User: A lysine on one of the target's helices meets the binder in two ways, through a salt bridge and through packing against nonpolar side chains. The target is a GatB/YqeY domain-containing protein from Leptospira, and the design is an 87-residue minibinder.

Target sequence: MSVSQRQLKLIKEAAELLVMEHRLTSEEAVLVISTAIKKELSIRNTNFEKLETGSKIERTSFTRNVVKSVQDALEANPYWRSHNLDKSIDNFYRVLHKHWD

Starting binder: SLPSLEELADPGFEATQESIEDVARRIVRAHRAGDEEEQRRAARVLTRLILALARRRGGSAEAILEIVFSIDEDVSDDALLRALASR

Backbone model:
């Protein structure tokens, strides 16, 4: 599966938030985010193009599940946790959801 | 024969897409076996191999994405993500 420049820009922006708010390197942030996205695409047997032409409900659900997967990963590693995880996750959701706007 | 996890962990080991997929399959097998320690050990190796290969390809987010999305095994990505987080 090839990755579009739009998808890459999204992942880079989301990774910057993780780097700023948690103790991840840029490479680690990209790795975590890309794995969470791949997981959710695989579960749904879909891709970004299909999501873009699909329902808003499906796109919102996809984004929430990706965010949940990243949140779980951040919570599982004490080194990556932030004092204000709830705010960090809200910001991360807004960046990912912006892709659909 | 396939390299051991210790050999794959060696900083001198040259990371390839094949070795990354091999370690991903080991993570899945360890997960199915309930072997959390092996799962964590393999996840650390996987992380190092992916980053090493990405760096040889220019060290860009594009390289990391391409490597991750090219993992051909229908592996439980949830097990991979959880393992990557538990260092």
């Amino acid at each position: 599966m090839s990755v579009s420049q739009r998808q890459l820009k999204l992942i880079k922006e989301a990774a910057e938030l993780l780097v700023m708010e948690h103790r991840l390197t840029s490479e680690e942030a990209v790795l975590v985010i890309s794995t969470a996205i791949k997981k959710e695409l695989s579960i749904r047997n879909t891709n970004f193009e299909k999501l873009e032409t699909g329902s808003k409900i499906e796109r919102t659900s996809f984004t929430r599940n990706v965010v949940k997967s990243v949140q779980d990963a951040l919570e599982a590693n004490p080194y990556w946790r932030s004092h204000n995880l709830d705010k960090s996750i809200d910001n991360f959701y807004r960046v990912l959801h912006k892709h659909w706007d | 024969s396939l390299p051991s996890l210790e050999e794959l962990a060696d900083p001198g080991f040259e990371a390839t897409q094949e070795s990354i997929e091999d370690v991903a399959r080991r993570i899945v097998r360890a997960h199915r076996a309930g072997d959390e320690e092996e799962q964590r050990r393999a996840a650390r190796v996987l992380t190092r191999l992916i980053l090493a290969l990405a760096r040889r390809r220019g060290g860009s987010a594009e390289a990391i994405l391409e490597i991750v999305f090219s993992i051909d095994e229908d592996v439980s990505d949830d097990a991979l993500l959880r393992a990557l987080a538990s260092r």

What surrounds that lysine?

Advisor: All structures and outcomes here are computed predictions, plausible but not verified by measurement. The lysine is target Lys38, which pairs with binder Asp77 and lies against binder Val68 and Phe69. The binder's fourth helix covers nonpolar target residues including Val3, Leu8, Ile11 and Val30, while its fifth lies over Val32, Thr35 and Ala73. From the third helix, binder Arg55 forms a salt bridge with target Glu27.

User: Does the p.Asp74Pro variant bind the target less well than its parent, the starting binder?

Advisor: No, it is predicted to bind better. In the binder's fifth helix, Asp74 only grazes target Ser42, whereas proline packs against it. Proline often suits the beginning of a helix, so it may also steady this segment. This variant becomes the parent, the design on which further substitutions are made.

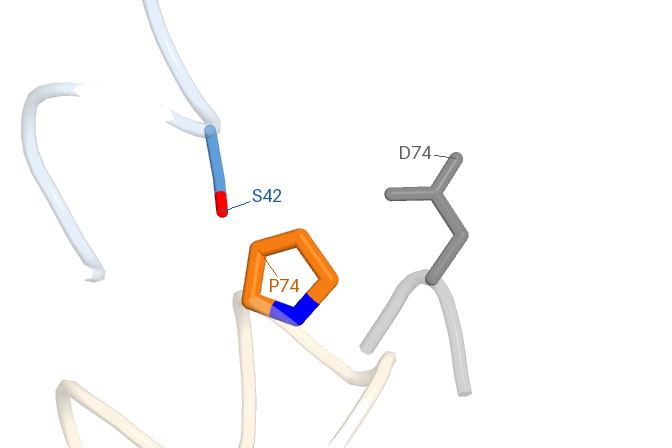
The p.Asp74Pro site beside target Ser42, with the old binder overlaid on the new pose, the old side chain gray, the new one orange and the target blue. In every panel, a dashed line is a polar contact in that particular model; some don't hold up in repeat predictions, and the text doesn't count them.

User: Up, down or flat: how does p.Arg55Ile with p.Leu65Glu affect binding?

Advisor: Far down, by prediction, so the parent stays. Binder Arg55 pairs with target Glu27 in the parent, and Leu65 rests on target Val3, Ile11 and Ser34. The variant cannot be placed reliably, so its contacts are unknown. A carboxylate in that largely nonpolar patch is a plausible cause, but the substitutions are not separated.

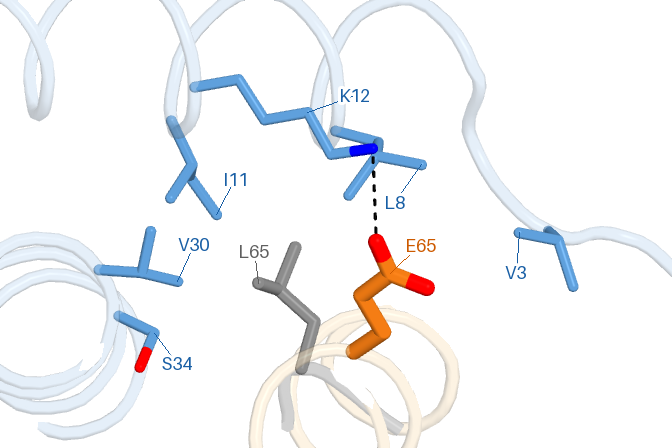
The p.Leu65Glu site with target Val3, Leu8, Ile11, Lys12, Val30 and Ser34.

User: Say whether p.Phe69Met hurts or helps.

Advisor: It hurts predicted binding, and the parent is kept. Phe69, in the binder's fourth helix, touches target Met1, Ser34, Ile37, Lys38 and Leu41. Methionine retains all but Ser34. In this setting, the flexible chain may fill the space less well than the ring.

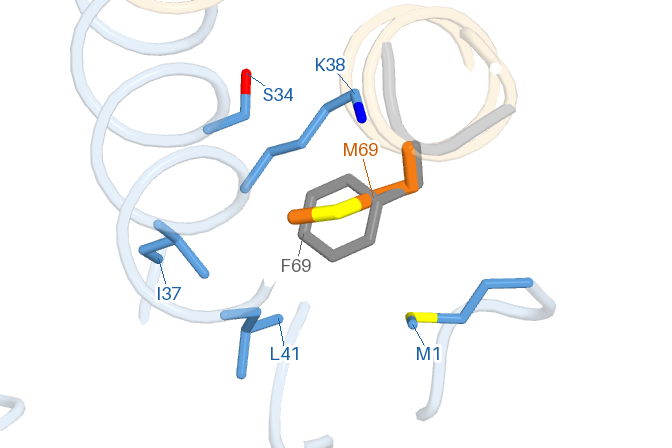
The p.Phe69Met site with target Met1, Ser34, Ile37, Lys38 and Leu41.

User: Tell me if p.Phe69Met with p.Asp77His compromises binding.

Advisor: It doesn't; the pair is predicted to strengthen it. His77, in the binder's fifth helix, packs against target Thr35, Lys38 and Lys39 as aspartate does, but gives up the salt bridge. Target Lys38 instead pairs with binder Asp72 and makes a backbone hydrogen bond with binder Met69. Since methionine alone fares worse, histidine makes the difference in this background, perhaps by allowing that rearrangement. Both substitutions enter the parent.

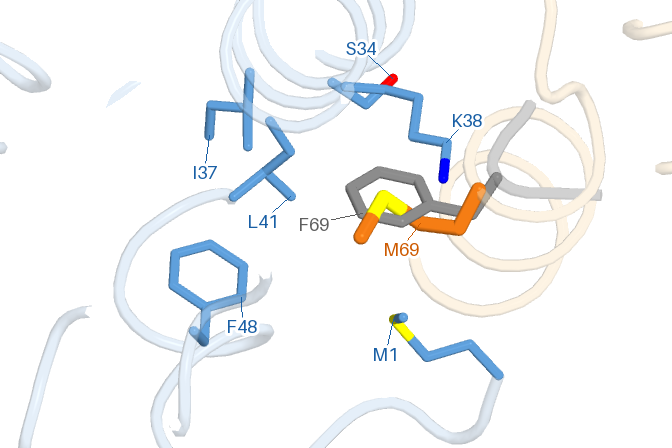
The p.Phe69Met site in the paired variant, with target Met1, Ser34, Ile37, Lys38, Leu41 and Phe48.

User: Consider p.Glu73His. Does it raise, lower or preserve binding?

Advisor: It preserves modelled binding. Binder position 73 is in a loop, and neither side chain makes lasting contact with the target, which probably explains the indifference. The parent keeps glutamate.

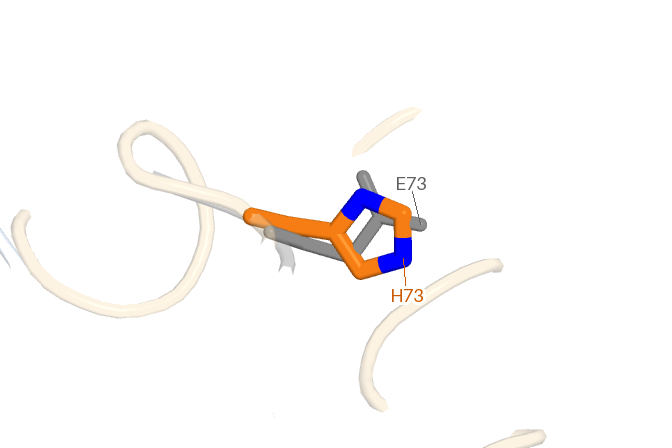
The p.Glu73His site, with no target residue near enough to draw.

User: Does the variant with p.Glu62Phe and p.Leu84Met bind less well than the parent?

Advisor: Yes, less well in the prediction, and neither is kept. In the binder's fourth helix, Phe62 retains glutamate's contact with target Leu8 and adds Val3. In the fifth, Met84 retains leucine's contacts with target Leu31 and Val32, adding Trp80 and a backbone hydrogen bond to Asn77. These gains do not explain the decline.

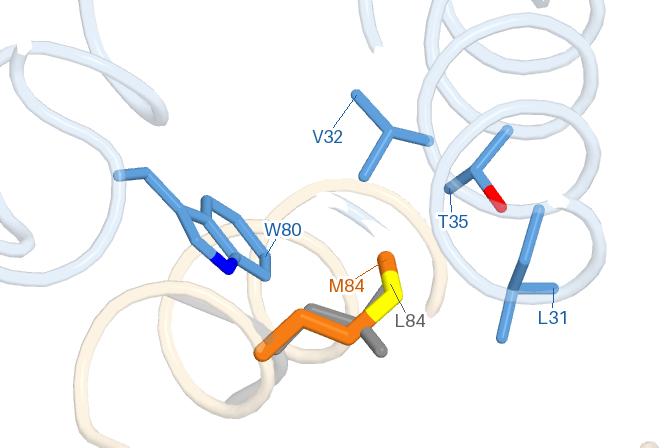
The p.Leu84Met site with target Leu31, Val32, Thr35 and Trp80.

User: Is binding up, down or flat with p.Leu65Met and p.Arg87Gln?

Advisor: Flat, as computed. Binder Met65 covers target Val3, Ile11 and Ser34 just as leucine does. At the binder's tail, Arg87 has a salt bridge to target Glu28 and a backbone hydrogen bond to Asn77, while glutamine has just a hydrogen bond to Glu28. That terminal charge pair seems dispensable here. The parent is unchanged.

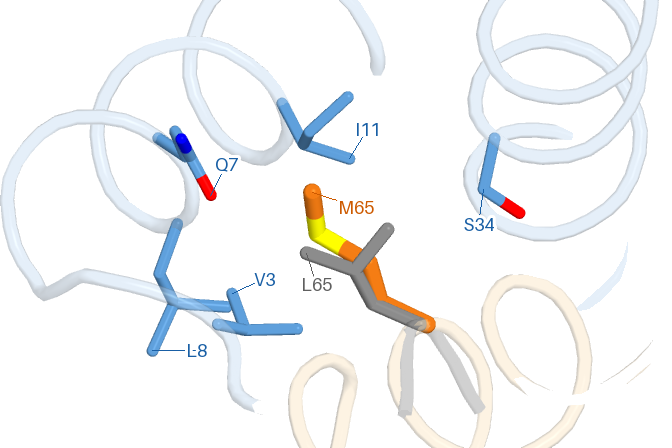
The p.Leu65Met site with target Val3, Gln7, Leu8, Ile11 and Ser34.

User: Does p.Leu51Val hurt or help?

Advisor: Neither, according to the prediction. Leu51, in the binder's third helix, lies against target Glu27 and Leu31, which the shorter valine scarcely reaches. That packing apparently contributes little. Leucine stays in the parent.

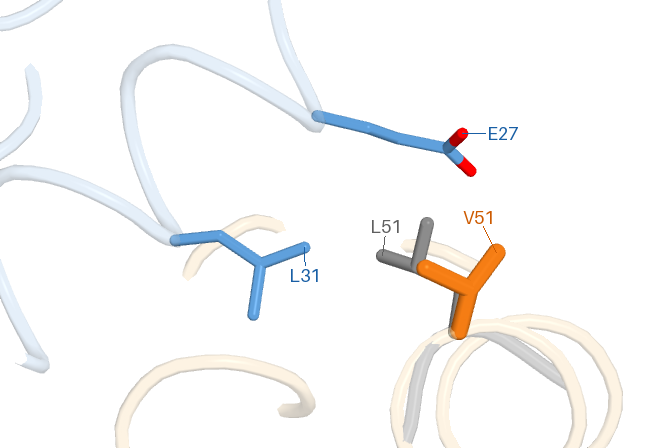
The p.Leu51Val site with target Glu27 and Leu31.

User: Tell me if p.Leu65Met with p.Ala85Trp compromises binding.

Advisor: Yes, predicted binding is compromised, and the parent stands. Binder Met65 keeps target Val3 and Ile11 but trades Ser34 for Gln7. In the binder's fifth helix, Ala85 touches target Ala73 and makes a backbone hydrogen bond to Asn77. Tryptophan loses these interactions and leans on target Ala76 and Asn77, while binder Leu84 leaves target Leu31. With Met65 tolerated in another pairing, tryptophan's bulk is the likelier cause, though it is not isolated.

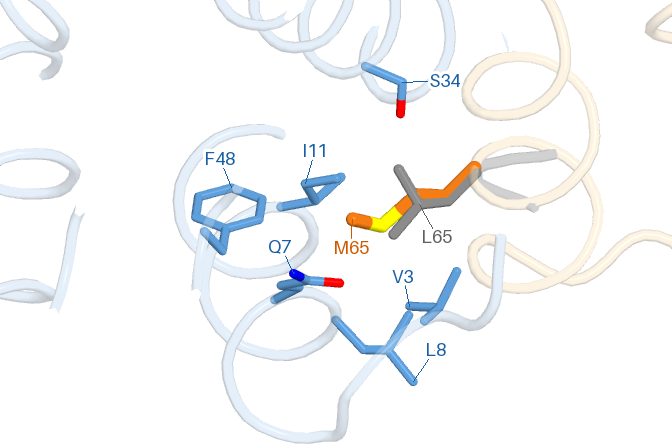
The p.Leu65Met site with target Val3, Gln7, Leu8, Ile11, Ser34 and Phe48.

User: Consider p.Ala61Leu. Is binding raised, lowered or preserved?

Advisor: Preserved, in the model. Ala61, in the binder's fourth helix, contacts target Lys12 and Val30, and leucine also reaches Ser26 and Glu27. There seems to be room, but these added neighbours are polar and may offer a hydrocarbon little. The parent keeps alanine.

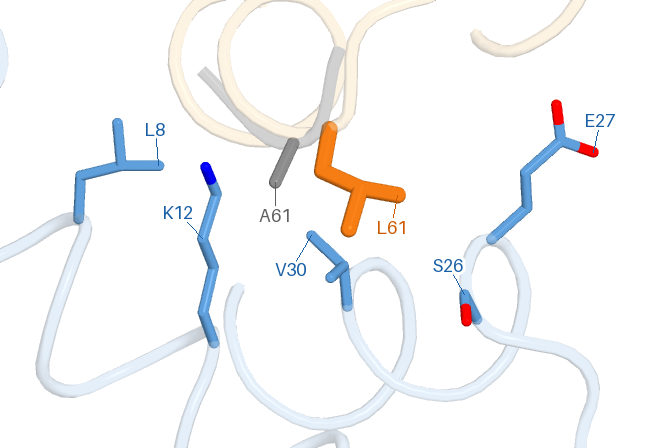
The p.Ala61Leu site with target Leu8, Lys12, Ser26, Glu27 and Val30.

User: Does the p.Leu81Phe variant bind less well than the parent?

Advisor: Yes, it is predicted to bind far less well and is set aside. Leu81, in the binder's fifth helix, fits against target Val32, Thr35 and Ala36. Phenylalanine touches target Val32 and Ala73 instead. Binder Asp72 also loses its salt bridge to target Lys38, and binder Pro74 and Asp78 lose their packing on target Ser42 and Lys39. The ring may fit poorly enough to disturb this whole stretch.

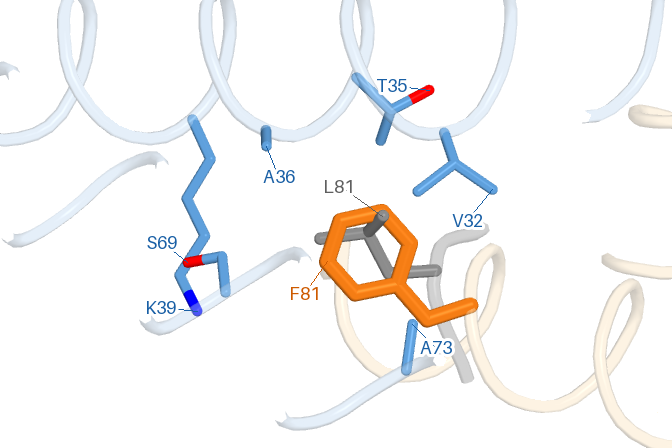
The p.Leu81Phe site with target Val32, Thr35, Ala36, Lys39, Ser69 and Ala73.

User: Up, down or flat for p.Leu81Pro with p.Leu84Pro?

Advisor: Sharply down in predicted binding, so both leucines stay. Binder Pro81 keeps target Val32 and Thr35 but loses Ala36. Binder Pro84 leaves target Leu31 and Val32 and merely brushes Glu28. The binder shifts, and its Asp72 and His77 lose their hold on target Lys38. Proline lacks the backbone amide hydrogen needed within a helix, so the pair probably distorts the fifth helix.

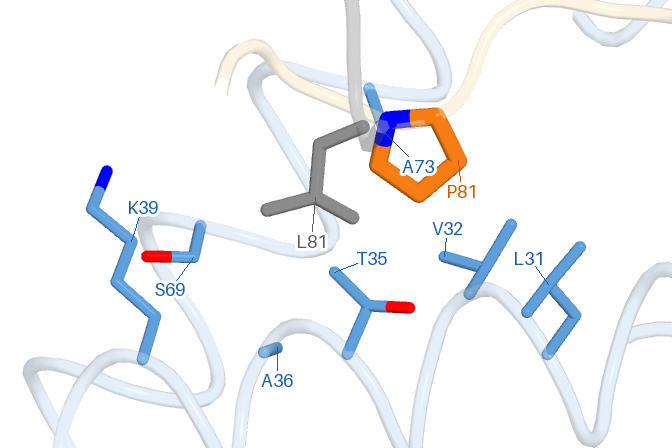
The p.Leu81Pro site with target Leu31, Val32, Thr35, Ala36, Lys39, Ser69 and Ala73.

User: Say whether p.Leu84Met alone hurts or helps.

Advisor: Neither; expected binding is about the same, and the parent keeps leucine. Methionine again holds target Leu31 and Val32 while adding Trp80 and the backbone hydrogen bond to Asn77. This points to p.Glu62Phe, alone or in combination, as the liability in the earlier pair.

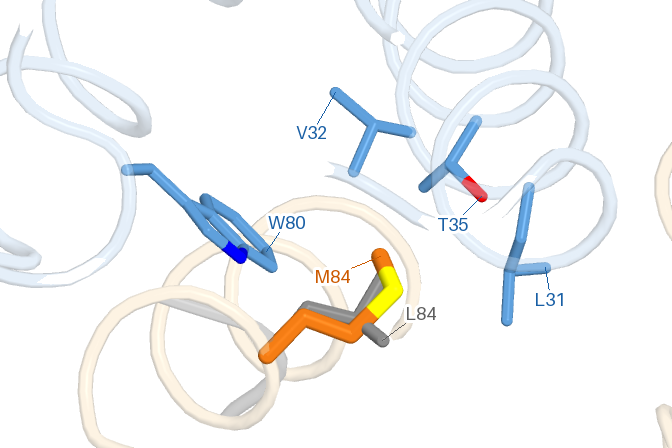
The lone p.Leu84Met substitution with target Leu31, Val32, Thr35 and Trp80.

User: Tell me if p.Ile64Tyr compromises binding.

Advisor: No, it strengthens predicted binding. Ile64, in the binder's fourth helix, packs against target Glu27, Val30 and Leu31. Tyrosine gives up Val30 but adds a hydrogen bond to Glu27, suggesting that a polar tip on a nonpolar body suits this spot. Elsewhere, binder Asp72 gains a backbone hydrogen bond to target Ser42 and binder Pro74 reaches target Ile43, although binder Ile50 leaves target Leu31. This variant becomes the parent.

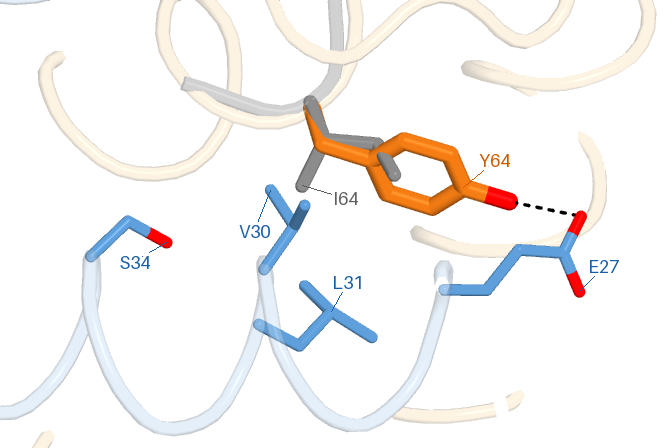
The p.Ile64Tyr site with target Glu27, Val30, Leu31 and Ser34.

User: Consider p.Val68Leu. Does it raise, lower or preserve binding?

Advisor: It preserves computed binding. Val68, in the binder's fourth helix, touches target Ser34 and Thr35, while leucine touches Leu31 and Ser34. Binder Ile50 regains target Leu31 as binder Tyr64 loses it, so the packing seems simply redistributed. Valine remains.

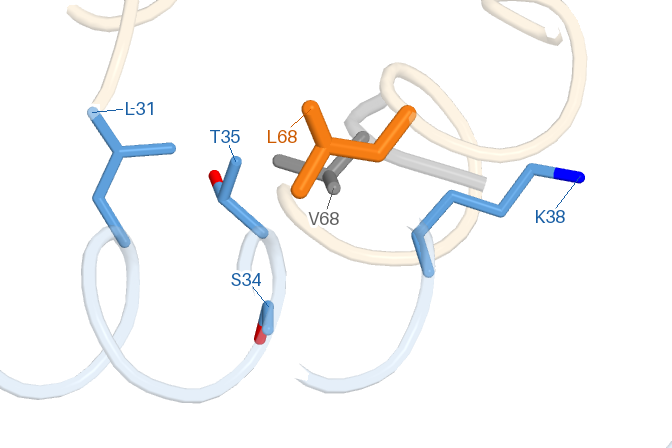
The p.Val68Leu site with target Leu31, Ser34, Thr35 and Lys38.

User: Does the p.Arg55His variant bind less well than the parent?

Advisor: No, about as well, by prediction. Binder Arg55's salt bridge to target Glu27 disappears, and histidine finds no stable partner. The bridge appears dispensable, at least with binder Tyr64 engaging the same glutamate. That fits the suspicion about p.Leu65Glu without proving it. The parent keeps arginine.

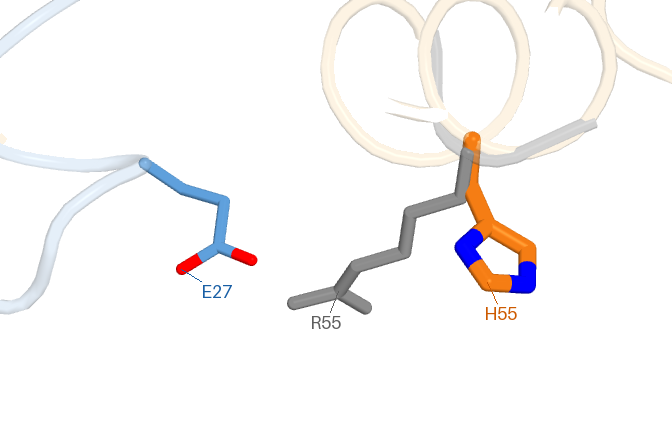
The p.Arg55His site with target Glu27.

User: Up, down or flat: what does p.Leu51Phe with p.Tyr64Arg do?

Advisor: Flat, in modelled binding, and neither is adopted. Binder Phe51 touches target Glu27 and Leu31 as leucine does. Binder Arg64 replaces tyrosine's hydrogen bond to target Glu27 with a salt bridge, keeps its packing and adds Val30. Arginine may serve the same mixed role as tyrosine, although the substitutions could offset each other.

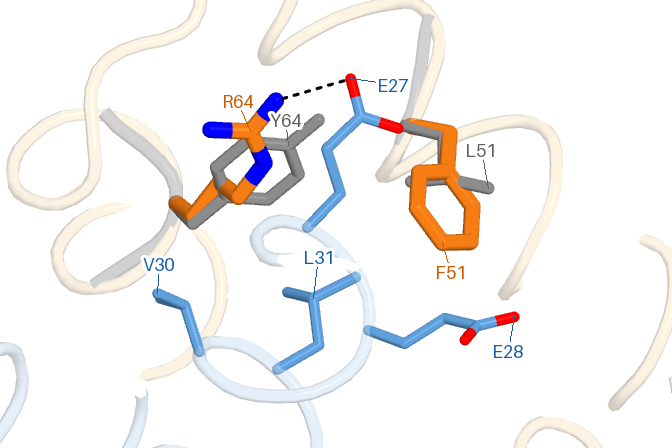
The p.Tyr64Arg and p.Leu51Phe sites with target Glu27, Glu28, Val30 and Leu31.

User: Which design comes out best overall?

Advisor: The one carrying p.Ile64Tyr, p.Phe69Met, p.Asp74Pro and p.Asp77His. It is predicted to bind far better than the start, with a confidently modelled interface.

Final binder: SLPSLEELADPGFEATQESIEDVARRIVRAHRAGDEEEQRRAARVLTRLILALARRRGGSAEAYLEIVMSIDEPVSHDALLRALASR

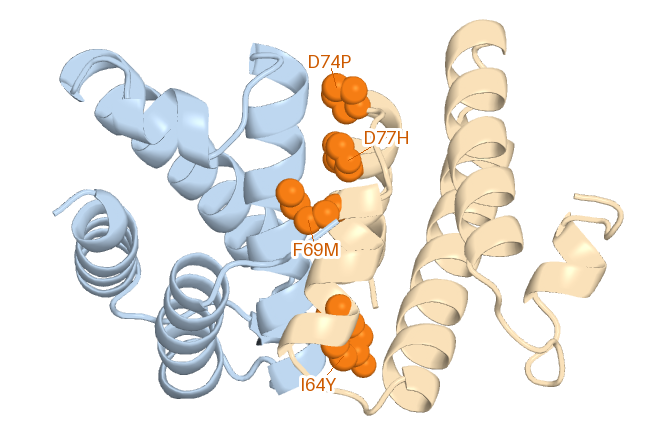
The whole final complex, with the target pale blue, the binder pale orange and side chains that differ from the start as orange spheres.

User: What does this target want from a binder?

Advisor: The predictions favor an interface carried by the binder's fourth and fifth helices. On the fourth, they favor a residue at 64 that both packs and offers a polar group to target Glu27, and probably a nonpolar one at 65 against target Val3 and Ile11. Around target Lys38, they favor binder Met69 together with His77, with Asp72 supplying the salt bridge. On the fifth, they favor Pro74 by target Ser42, Leu81 against target Val32 and Thr35, leucine or methionine at 84, and probably a small residue at 85.

They disfavor phenylalanine at binder position 81, prolines together at 81 and 84, and Met69 while Asp77 remains. Binder Glu65, Phe62 and Trp85 are suspect, though each appears only in a pair. Binder positions 51, 55, 61, 68, 73 and 87 tolerate some change without predicted gain, and added contact alone does not reliably improve a design.